The target was an HTH domain-containing protein: MNIYEHLLPGKENALTPEYLATKYHFSSVRMLQKQIEAERKAGKVILSSTTPPGGYYLPAAGDTMEIRKFIRTLENRGENTLKILESARELLKELEEQ

The starting antibody Fv, with heavy (HC) and light (LC) chains each numbered sequentially: VH: EVQLVQSGAEVKKPGASVKVSCKASGYTFTDSTIHWVRQAPGQGLEWIGYIHTKYGVTTYRRKFQGRVTMTADTSTSTVYMELSSLRSEDTAVYYCARLDLYSSDDKLDYWGQGTLVTVSS VL: DVQVTQSPSSLSASVGDRVTITCRSSQSSDSVDNVSFLSWYLHKPGKAPQLLIYEDSKRASGVPDRFSGSGSGTDFTLTISSLQPEDFATYYCQQQGPKYHTFGQGTKVEIK

Here is the predicted structure of the unmutated complex.
């Protein structure tokens, strides 16, 4: 299944997880969300909105702020992971020098 | 609290149809998918398909496509599974099971008691 | 079409034994599109199936700590750390894909 092909450009055309799960034969919203995440990991740019109507949509002209937010979110997750790694390395170094 | 109560045992002849009911209570019926699973004597569990209860959208395993029909009646919180053109190998216990569409968990958490369908001449 | 194979098909064990059951699923397309969860069920004659493990490794409500699920991708394991008298049953894994759900053939756990 490739949900990306069924999404519409523009935040105002977002499709809800319930609608997508029902229409494309997912037995749960959780399974649909797992599919969206897999498609994002495979390089599909799928945007999310919590503002009504809410759900998933594709980038359109004028969505550059939403794309910047998406990029910033991914960057922050990566930075937080590196900070955790750095902290663990410092602890190990301290314990080994004792 | 959550209960799925199925209709009673059925005895059918080859070529007939059977319609098994599954009445749900204790939750919001339209927030679910209802799955059907059967077990023939001496065999394992076999998934048949499911129905989204709100809009009646169905998904059937290919083996059953064309012979199975699932419907939902929101006014009675009841799902029906009808299997047509019955053969002896359709003799089985048929179960319905609930999945909460909106739960943070993807699980079939509540099951009906089972309905024995016997197909014999 | 997803194929799901359990191993072993049956086993004999004593109360207190550690029991391990494996489940292997095939991929119906390339690995990028193989989005699924794996669950484990216990089934006794005359009773409805009972969910033990869902979403690969999560224990269902009311299921004792002796049951654990592990694995990812195509290979999954159900472990019963210390078999109890009530655990003699047939165990099924089920691959839950986006559209189709598929049970393994089952593993019958019998008293030795």
């Amino acid at each position: 299944m490739n949900i990306y092909e069924h999404l519409l450009p523009g935040k105002e055309n977002a499709l809800t997880p319930e609608y997508l799960a029902t229409k494309y034969h997912f037995s749960s919203v959780r399974m649909l969300q797992k599919q969206i995440e897999a498609e994002r990991k495979a390089g599909k740019v799928i945007l999310s909105s919590t503002t009504p109507p809410g759900g998933y949509y594709l980038p359109a002209a004028g969505d550059t702020m939403e794309i910047r937010k998406f990029i910033r979110t991914l960057e922050n997750r990566g930075e937080n992971t590196l900070k955790i790694l750095e902290s663990a390395r410092e602890l190990l170094k301290e314990l080994e020098e004792q | 609290e959550v209960q799925l109560v199925q209709s009673g045992a059925e005895v059918k002849k080859p070529g007939a149809s059977v319609k098994v009911s599954c009445k749900a209570s204790g939750y919001t019926f339209t927030d679910s998918t209802i799955h059907w699973v059967r077990q023939a004597p001496g065999q394992g569990l076999e998934w048949i398909g499911y129905i989204h209860t709100k809009y009646g959208v169905t998904t059937y395993r290919r083996k059953f496509q064309g012979r199975v029909t699932m419907t939902a009646d929101t006014s009675t919180s009841t799902v029906y599974m009808e299997l047509s053109s019955l053969r002896s190998e359709d003799t089985a216990v048929y179960y319905c099971a609930r999945l909460d569409l909106y739960s943070s968990d993807d699980k079939l958490d509540y099951w009906g008691q089972g309905t024995l369908v016997t197909v014999s001449s | 079409d997803v194929q799901v194979t359990q191993s072993p098909s049956s086993l004999s064990a004593s109360v207190g034994d550690r029991v391990t059951i494996t489940c292997r699923s095939s991929q119906s397309s390339d690995s990028v599109d193989n989005v699924s969860f794996l669950s484990w069920y216990l089934h006794k004659p005359g009773k409805a199936p009972q969910l033990l493990i869902y979403e690969d490794s999560k224990r269902a409500s009311g299921v004792p700590d002796r049951f654990s699920g592990s694995g990812s991708g195509t290979d999954f394991t159900l472990t019963i750390s210390s078999l109890q008298p009530e655990d003699f049953a047939t165990y099924y894994c089920q691959q839950q894909g986006p559209k189709y759900h598929t049970f393994g053939q089952g593993t019958k756990v019998e008293i030795k």

All structures and effects on binding described here were computed, not measured.

## Mutant 1: HC Val57

This mutant had tyrosine in place of HC Val57, a CDR-H2 residue resting against target Thr22. It ranked far worse than the starting design. No reliable pose emerged, so whether the larger ring crowded this interface remained uncertain.

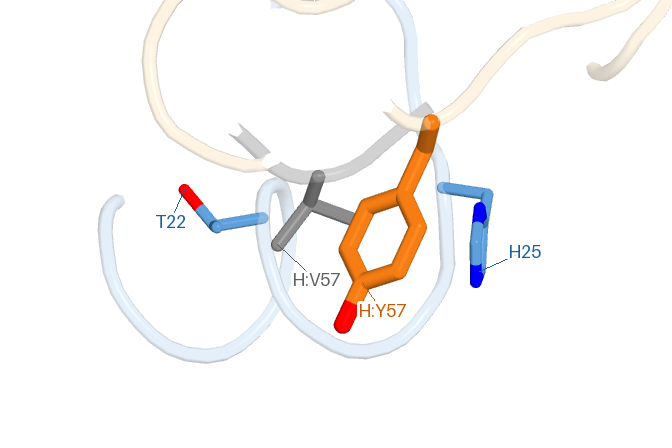
Tyrosine (orange) in place of HC Val57 (gray), with target Thr22 and His25 (blue). In every panel, a dashed line is a polar contact in that particular model; the text counts only contacts that most of the models share.

## Mutant 2: HC Leu101

In CDR-H3, phenylalanine went in place of HC Leu101, which touched target Ser28 and Val29 and shared a backbone hydrogen bond with Val29. Predicted affinity was higher, and this became the parent. The ring kept those contacts and added target Glu18, Ala21 and Ser27. The broader packing probably outweighed HC His52 loosening its hold on target Thr22 and Phe26.

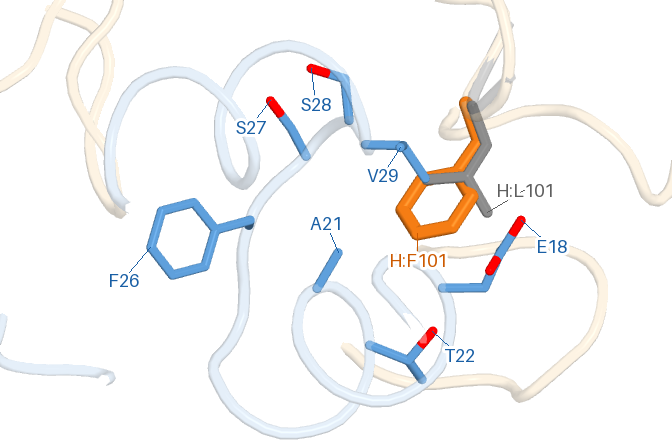
Phenylalanine in place of HC Leu101, with target Glu18, Ala21 and Ser27 through Val29.

## Mutant 3: LC Phe37

Tryptophan was tried in place of LC Phe37, which lay in CDR-L1 against target Arg30, Met31 and Lys34. The mutant ranked about level with the parent, which was retained. The indole met the same residues, so its extra surface apparently added little.

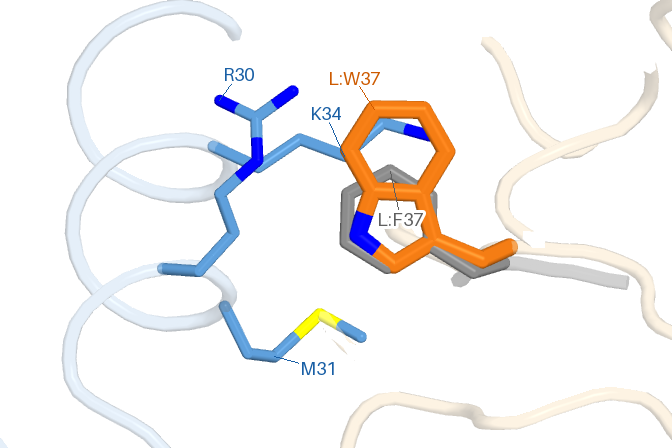
Tryptophan in place of LC Phe37, with target Arg30, Met31 and Lys34.

## Mutant 4: HC Val57 and Tyr102

Histidine in place of HC Val57 came with asparagine in place of HC Tyr102. The valine had touched target Thr22 and His25, and the CDR-H3 tyrosine target Glu18. The pair scored far below the parent. Without a dependable model of the complex, neither mutation could be singled out.

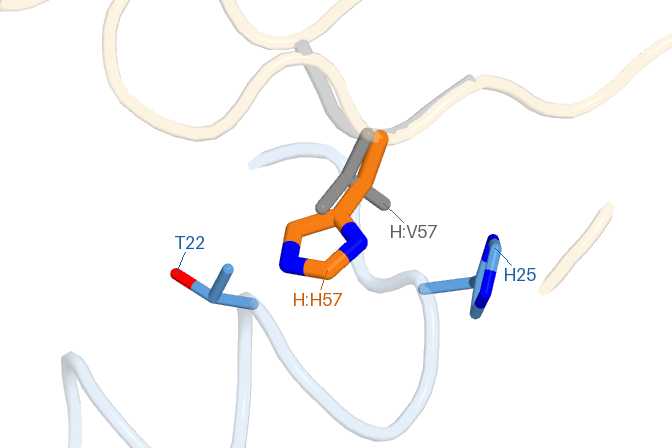
Histidine in place of HC Val57, overlaid on the parent's pose near target Thr22 and His25.

## Mutant 5: LC Pro98

In CDR-L3, histidine stood in place of LC Pro98, which contacted target Phe26. Predicted affinity hardly moved, and the proline stayed. Histidine kept that contact, reached target Met1 and hydrogen-bonded to the target Tyr24 backbone. The cost of desolvating a polar ring may have cancelled these gains.

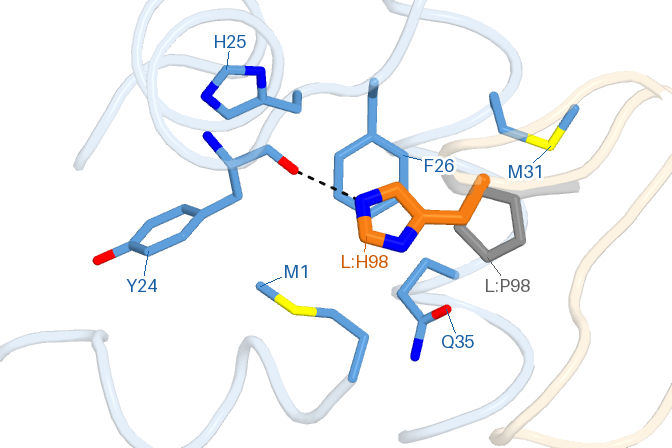
Histidine in place of LC Pro98, with target Met1, Tyr24 and Phe26.

## Mutant 6: HC Asp106

Tyrosine went in place of HC Asp106, a CDR-H3 residue that hydrogen-bonded to target Ser28 and leaned on Arg30. The mutation was predicted to improve binding and was carried forward. Tyrosine hydrogen-bonded to target Ser27 and covered Ser28, Arg30 and Met31, although hydrogen bonds from HC Tyr50 to target Phe26 and from LC His101 to target Ser27 disappeared. The aspartate had formed no salt bridge with the arginine, so trading its charge for a ring with a hydroxyl plausibly gained packing at little cost.

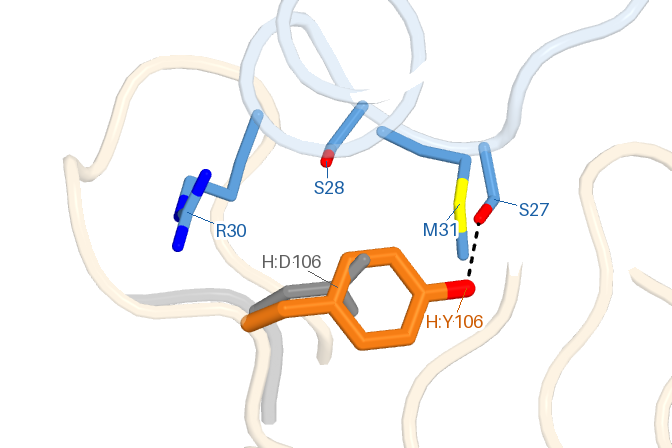
Tyrosine in place of HC Asp106, with target Ser27, Ser28, Arg30 and Met31.

## Mutant 7: HC His52 and Phe101

This mutant combined threonine in place of HC His52, which only grazed target Thr22 from CDR-H2, with glutamine in place of HC Phe101, which covered target Glu18, Ala21 and Ser27 through Val29. It was a far poorer predicted binder than the parent and could not be placed reliably. Losing the phenyl ring was a plausible cause, but the mutations were not tested separately.

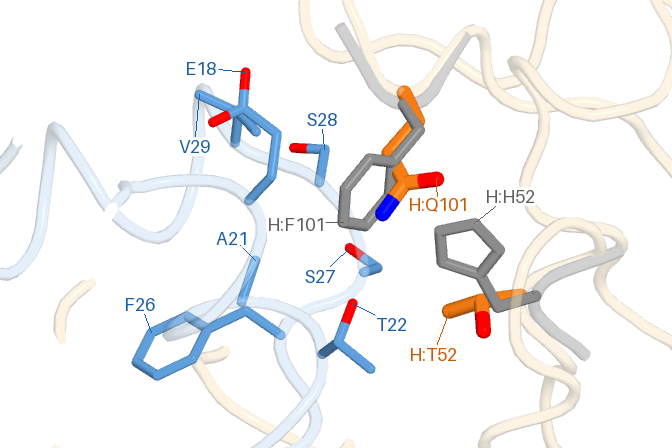
Glutamine in place of HC Phe101 and threonine in place of HC His52, with target Ala21, Thr22 and Phe26 through Val29.

## Mutant 8: HC Phe101 and LC Phe37

Leucine went in place of both HC Phe101, on the target patch around Ala21 and Val29, and LC Phe37, beside target Arg30, Met31 and Lys34. The mutant ranked far worse than the parent. HC Leu101 retained only target Ser28 and the backbone bond to Val29, while LC Leu37 lost target Arg30. Reduced packing probably explained the drop, consistent with mutant 2, though each site's share was unknown.

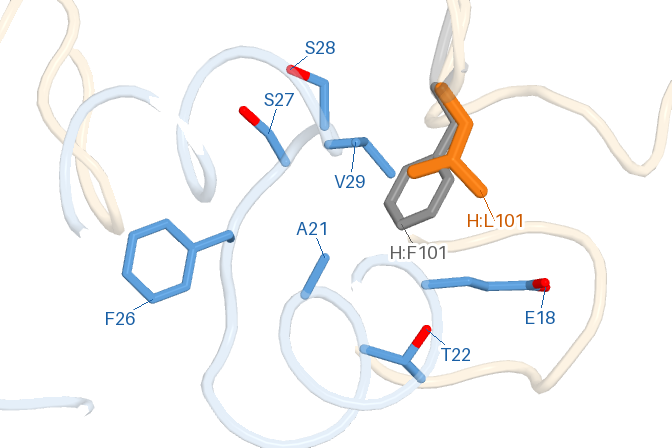
Leucine in place of HC Phe101, with target Glu18, Ala21 and Ser27 through Val29.

## Mutant 9: HC Tyr55

Histidine was tried in place of HC Tyr55 in CDR-H2, which hydrogen-bonded to target Glu18 and touched Thr22. Predicted binding was essentially unchanged, so the parent stood. Histidine kept the threonine contact but lost the hydrogen bond, perhaps offset by a new salt bridge between HC Lys54 and target Glu18.

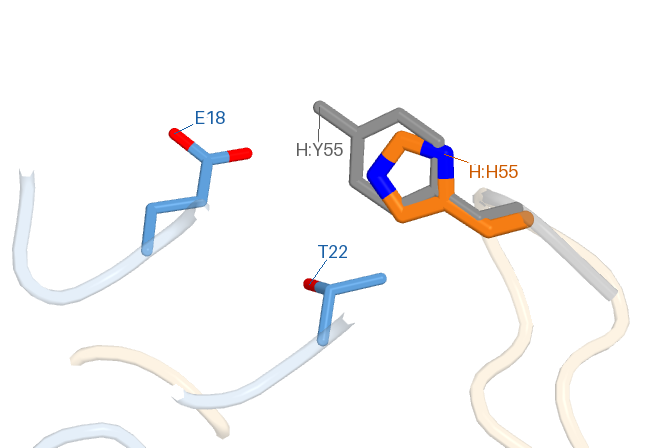
Histidine in place of HC Tyr55, with target Glu18 and Thr22.

## Mutant 10: HC Phe101

Next came tryptophan in place of HC Phe101, whose ring spanned target Glu18, Ala21 and Ser27 through Val29. It scored below the parent. The indole preserved the backbone bond and most of the packing but lost target Glu18, suggesting that shape mattered more here than size.

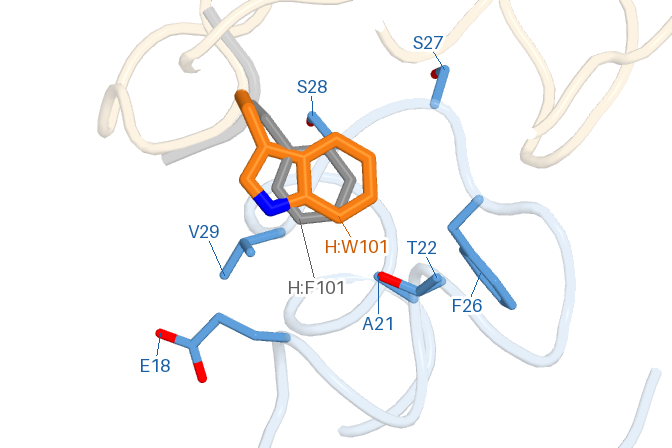
Tryptophan in place of HC Phe101, with target Glu18, Ala21 and Val29.

## Mutant 11: HC Phe101

Glutamate in place of HC Phe101 put a carboxylate where the ring had met that same target patch. Predicted affinity was far lower than the parent's, and no convincing pose was found. Lost aromatic packing and a negative charge near target Glu18 were both possible reasons.

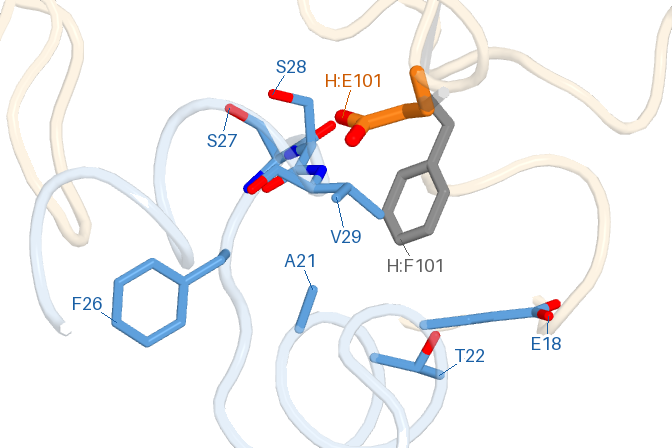
Glutamate in place of HC Phe101, overlaid on the parent's pose near target Glu18, Ala21 and Val29.

## Mutant 12: LC Ser57

Aspartate went in place of LC Ser57, a CDR-L2 residue with no persistent target contact. The mutant ranked alongside the parent and was not kept. Aspartate did not engage the target either, which probably explained the result. A salt bridge from HC Lys54 to target Glu18 appeared without evident benefit.

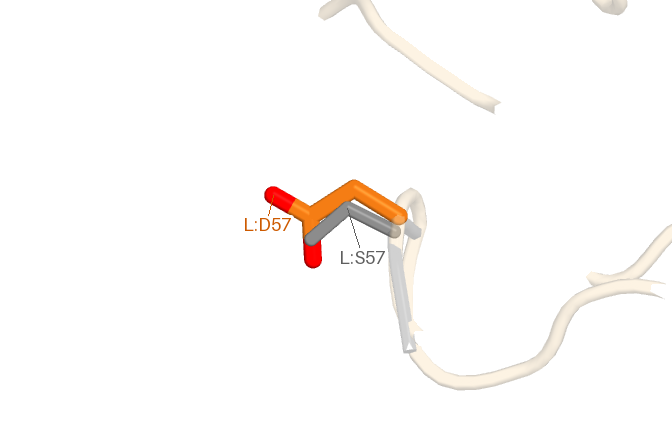
Aspartate in place of LC Ser57, with no target residue near enough to show.

## Mutant 13: HC Val57 and LC Pro98

Tyrosine in place of HC Val57, which by then touched only target His25, was paired with glutamine in place of LC Pro98, which touched target Phe26. The mutant was a better predicted binder and became the parent.

HC Tyr57 lay against target Thr22, His25 and Phe26 and hydrogen-bonded to the Phe26 backbone, while LC Gln98 contacted target Phe26 and Met31. HC Tyr50 gained a hydrogen bond to target Ser27, and HC Thr58 and Thr59 lost theirs to target His25. Fuller coverage around target Phe26 may have helped, but neither mutation could be credited alone. The same tyrosine had ranked far worse in mutant 1, so its effect apparently depended on LC Gln98, the intervening CDR-H3 mutations, or both.

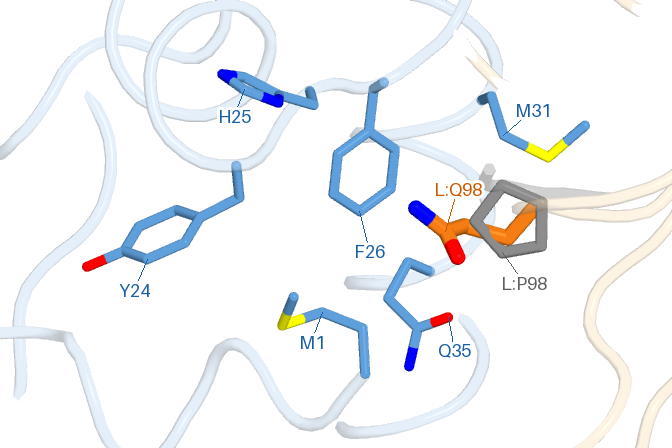
Glutamine in place of LC Pro98, with target Phe26 and Met31.

## Mutant 14: HC Tyr102

Phenylalanine in place of HC Tyr102 removed the hydroxyl from a ring resting on target Glu18. This was predicted to impair binding severely, and no trustworthy pose resulted. The hydroxyl had shown no hydrogen bond to the target, so the contacts did not explain the loss.

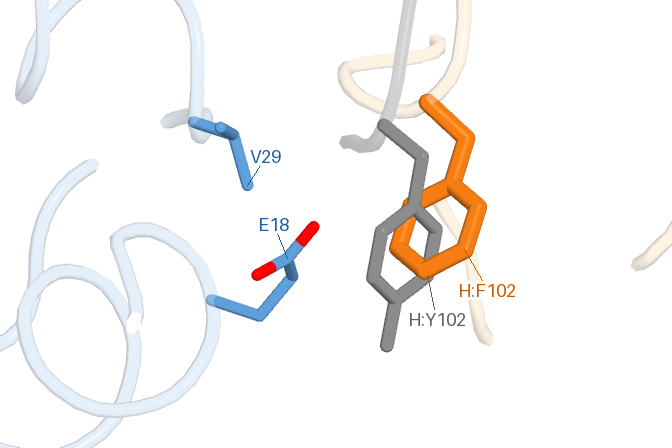
Phenylalanine in place of HC Tyr102, overlaid on the parent's pose near target Glu18 and Val29.

## Mutant 15: HC His35 and Tyr55

Serine in place of HC His35, which just brushed target Ser27 from CDR-H1, accompanied proline in place of HC Tyr55, which rested on target Thr22. The pair ranked worse than the parent. Serine made no lasting contact, and proline scarcely reached the threonine. HC Thr33 lost its packing against target Ser27, and HC Tyr50 its hydrogen bonds to the target His25 and Ser27 backbone. Either mutation might have displaced these neighbours.

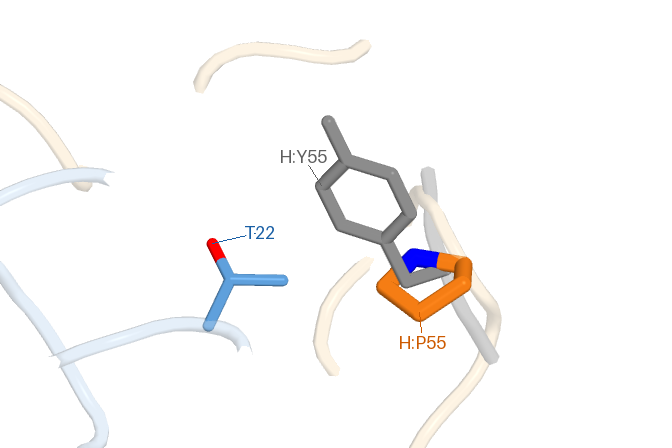
Proline in place of HC Tyr55, with target Thr22.

## The best design and what the predictions favored

Mutant 13 was best overall, carrying HC Tyr57, HC Phe101, HC Tyr106 and LC Gln98. It ranked far better than the start, with a confidently modelled interface.

Its sequence: VH: EVQLVQSGAEVKKPGASVKVSCKASGYTFTDSTIHWVRQAPGQGLEWIGYIHTKYGYTTYRRKFQGRVTMTADTSTSTVYMELSSLRSEDTAVYYCARLDFYSSDYKLDYWGQGTLVTVSS VL: DVQVTQSPSSLSASVGDRVTITCRSSQSSDSVDNVSFLSWYLHKPGKAPQLLIYEDSKRASGVPDRFSGSGSGTDFTLTISSLQPEDFATYYCQQQGQKYHTFGQGTKVEIK

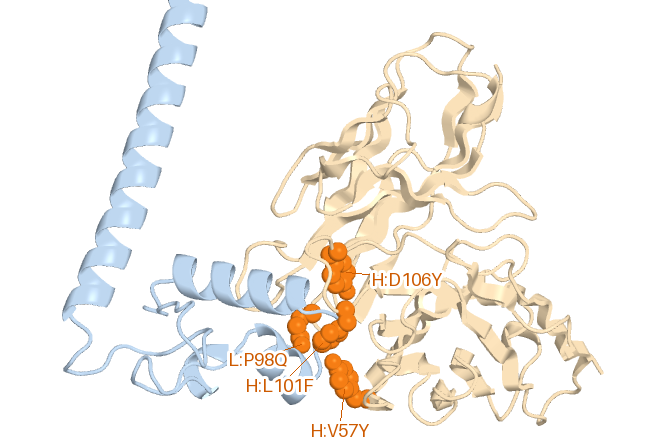
The final complex, with the target pale blue, the binder pale orange and side chains differing from the start as orange spheres.

The predictions favored aromatic CDR-H3 side chains against target Ser27 through Met31. HC position 101 suited phenylalanine, with its backbone bonded to target Val29, and HC position 106 suited tyrosine, which combined packing with a hydrogen bond. They also favored keeping HC Tyr102 against target Glu18. HC Thr33 and Tyr50 supplied hydrogen bonds to the target loop's backbone, and either phenylalanine or tryptophan at LC position 37 covered the adjoining helix. Around target Phe26, HC Tyr57 and LC Gln98 were supported only as a pair, with both CDR-H3 mutations present.

The predictions argued against leucine, tryptophan or glutamate at HC position 101, removing the HC Tyr102 hydroxyl, and combining HC Ser35 with Pro55. Extra polar contacts at target Tyr24 or Glu18 brought no clear predicted gain.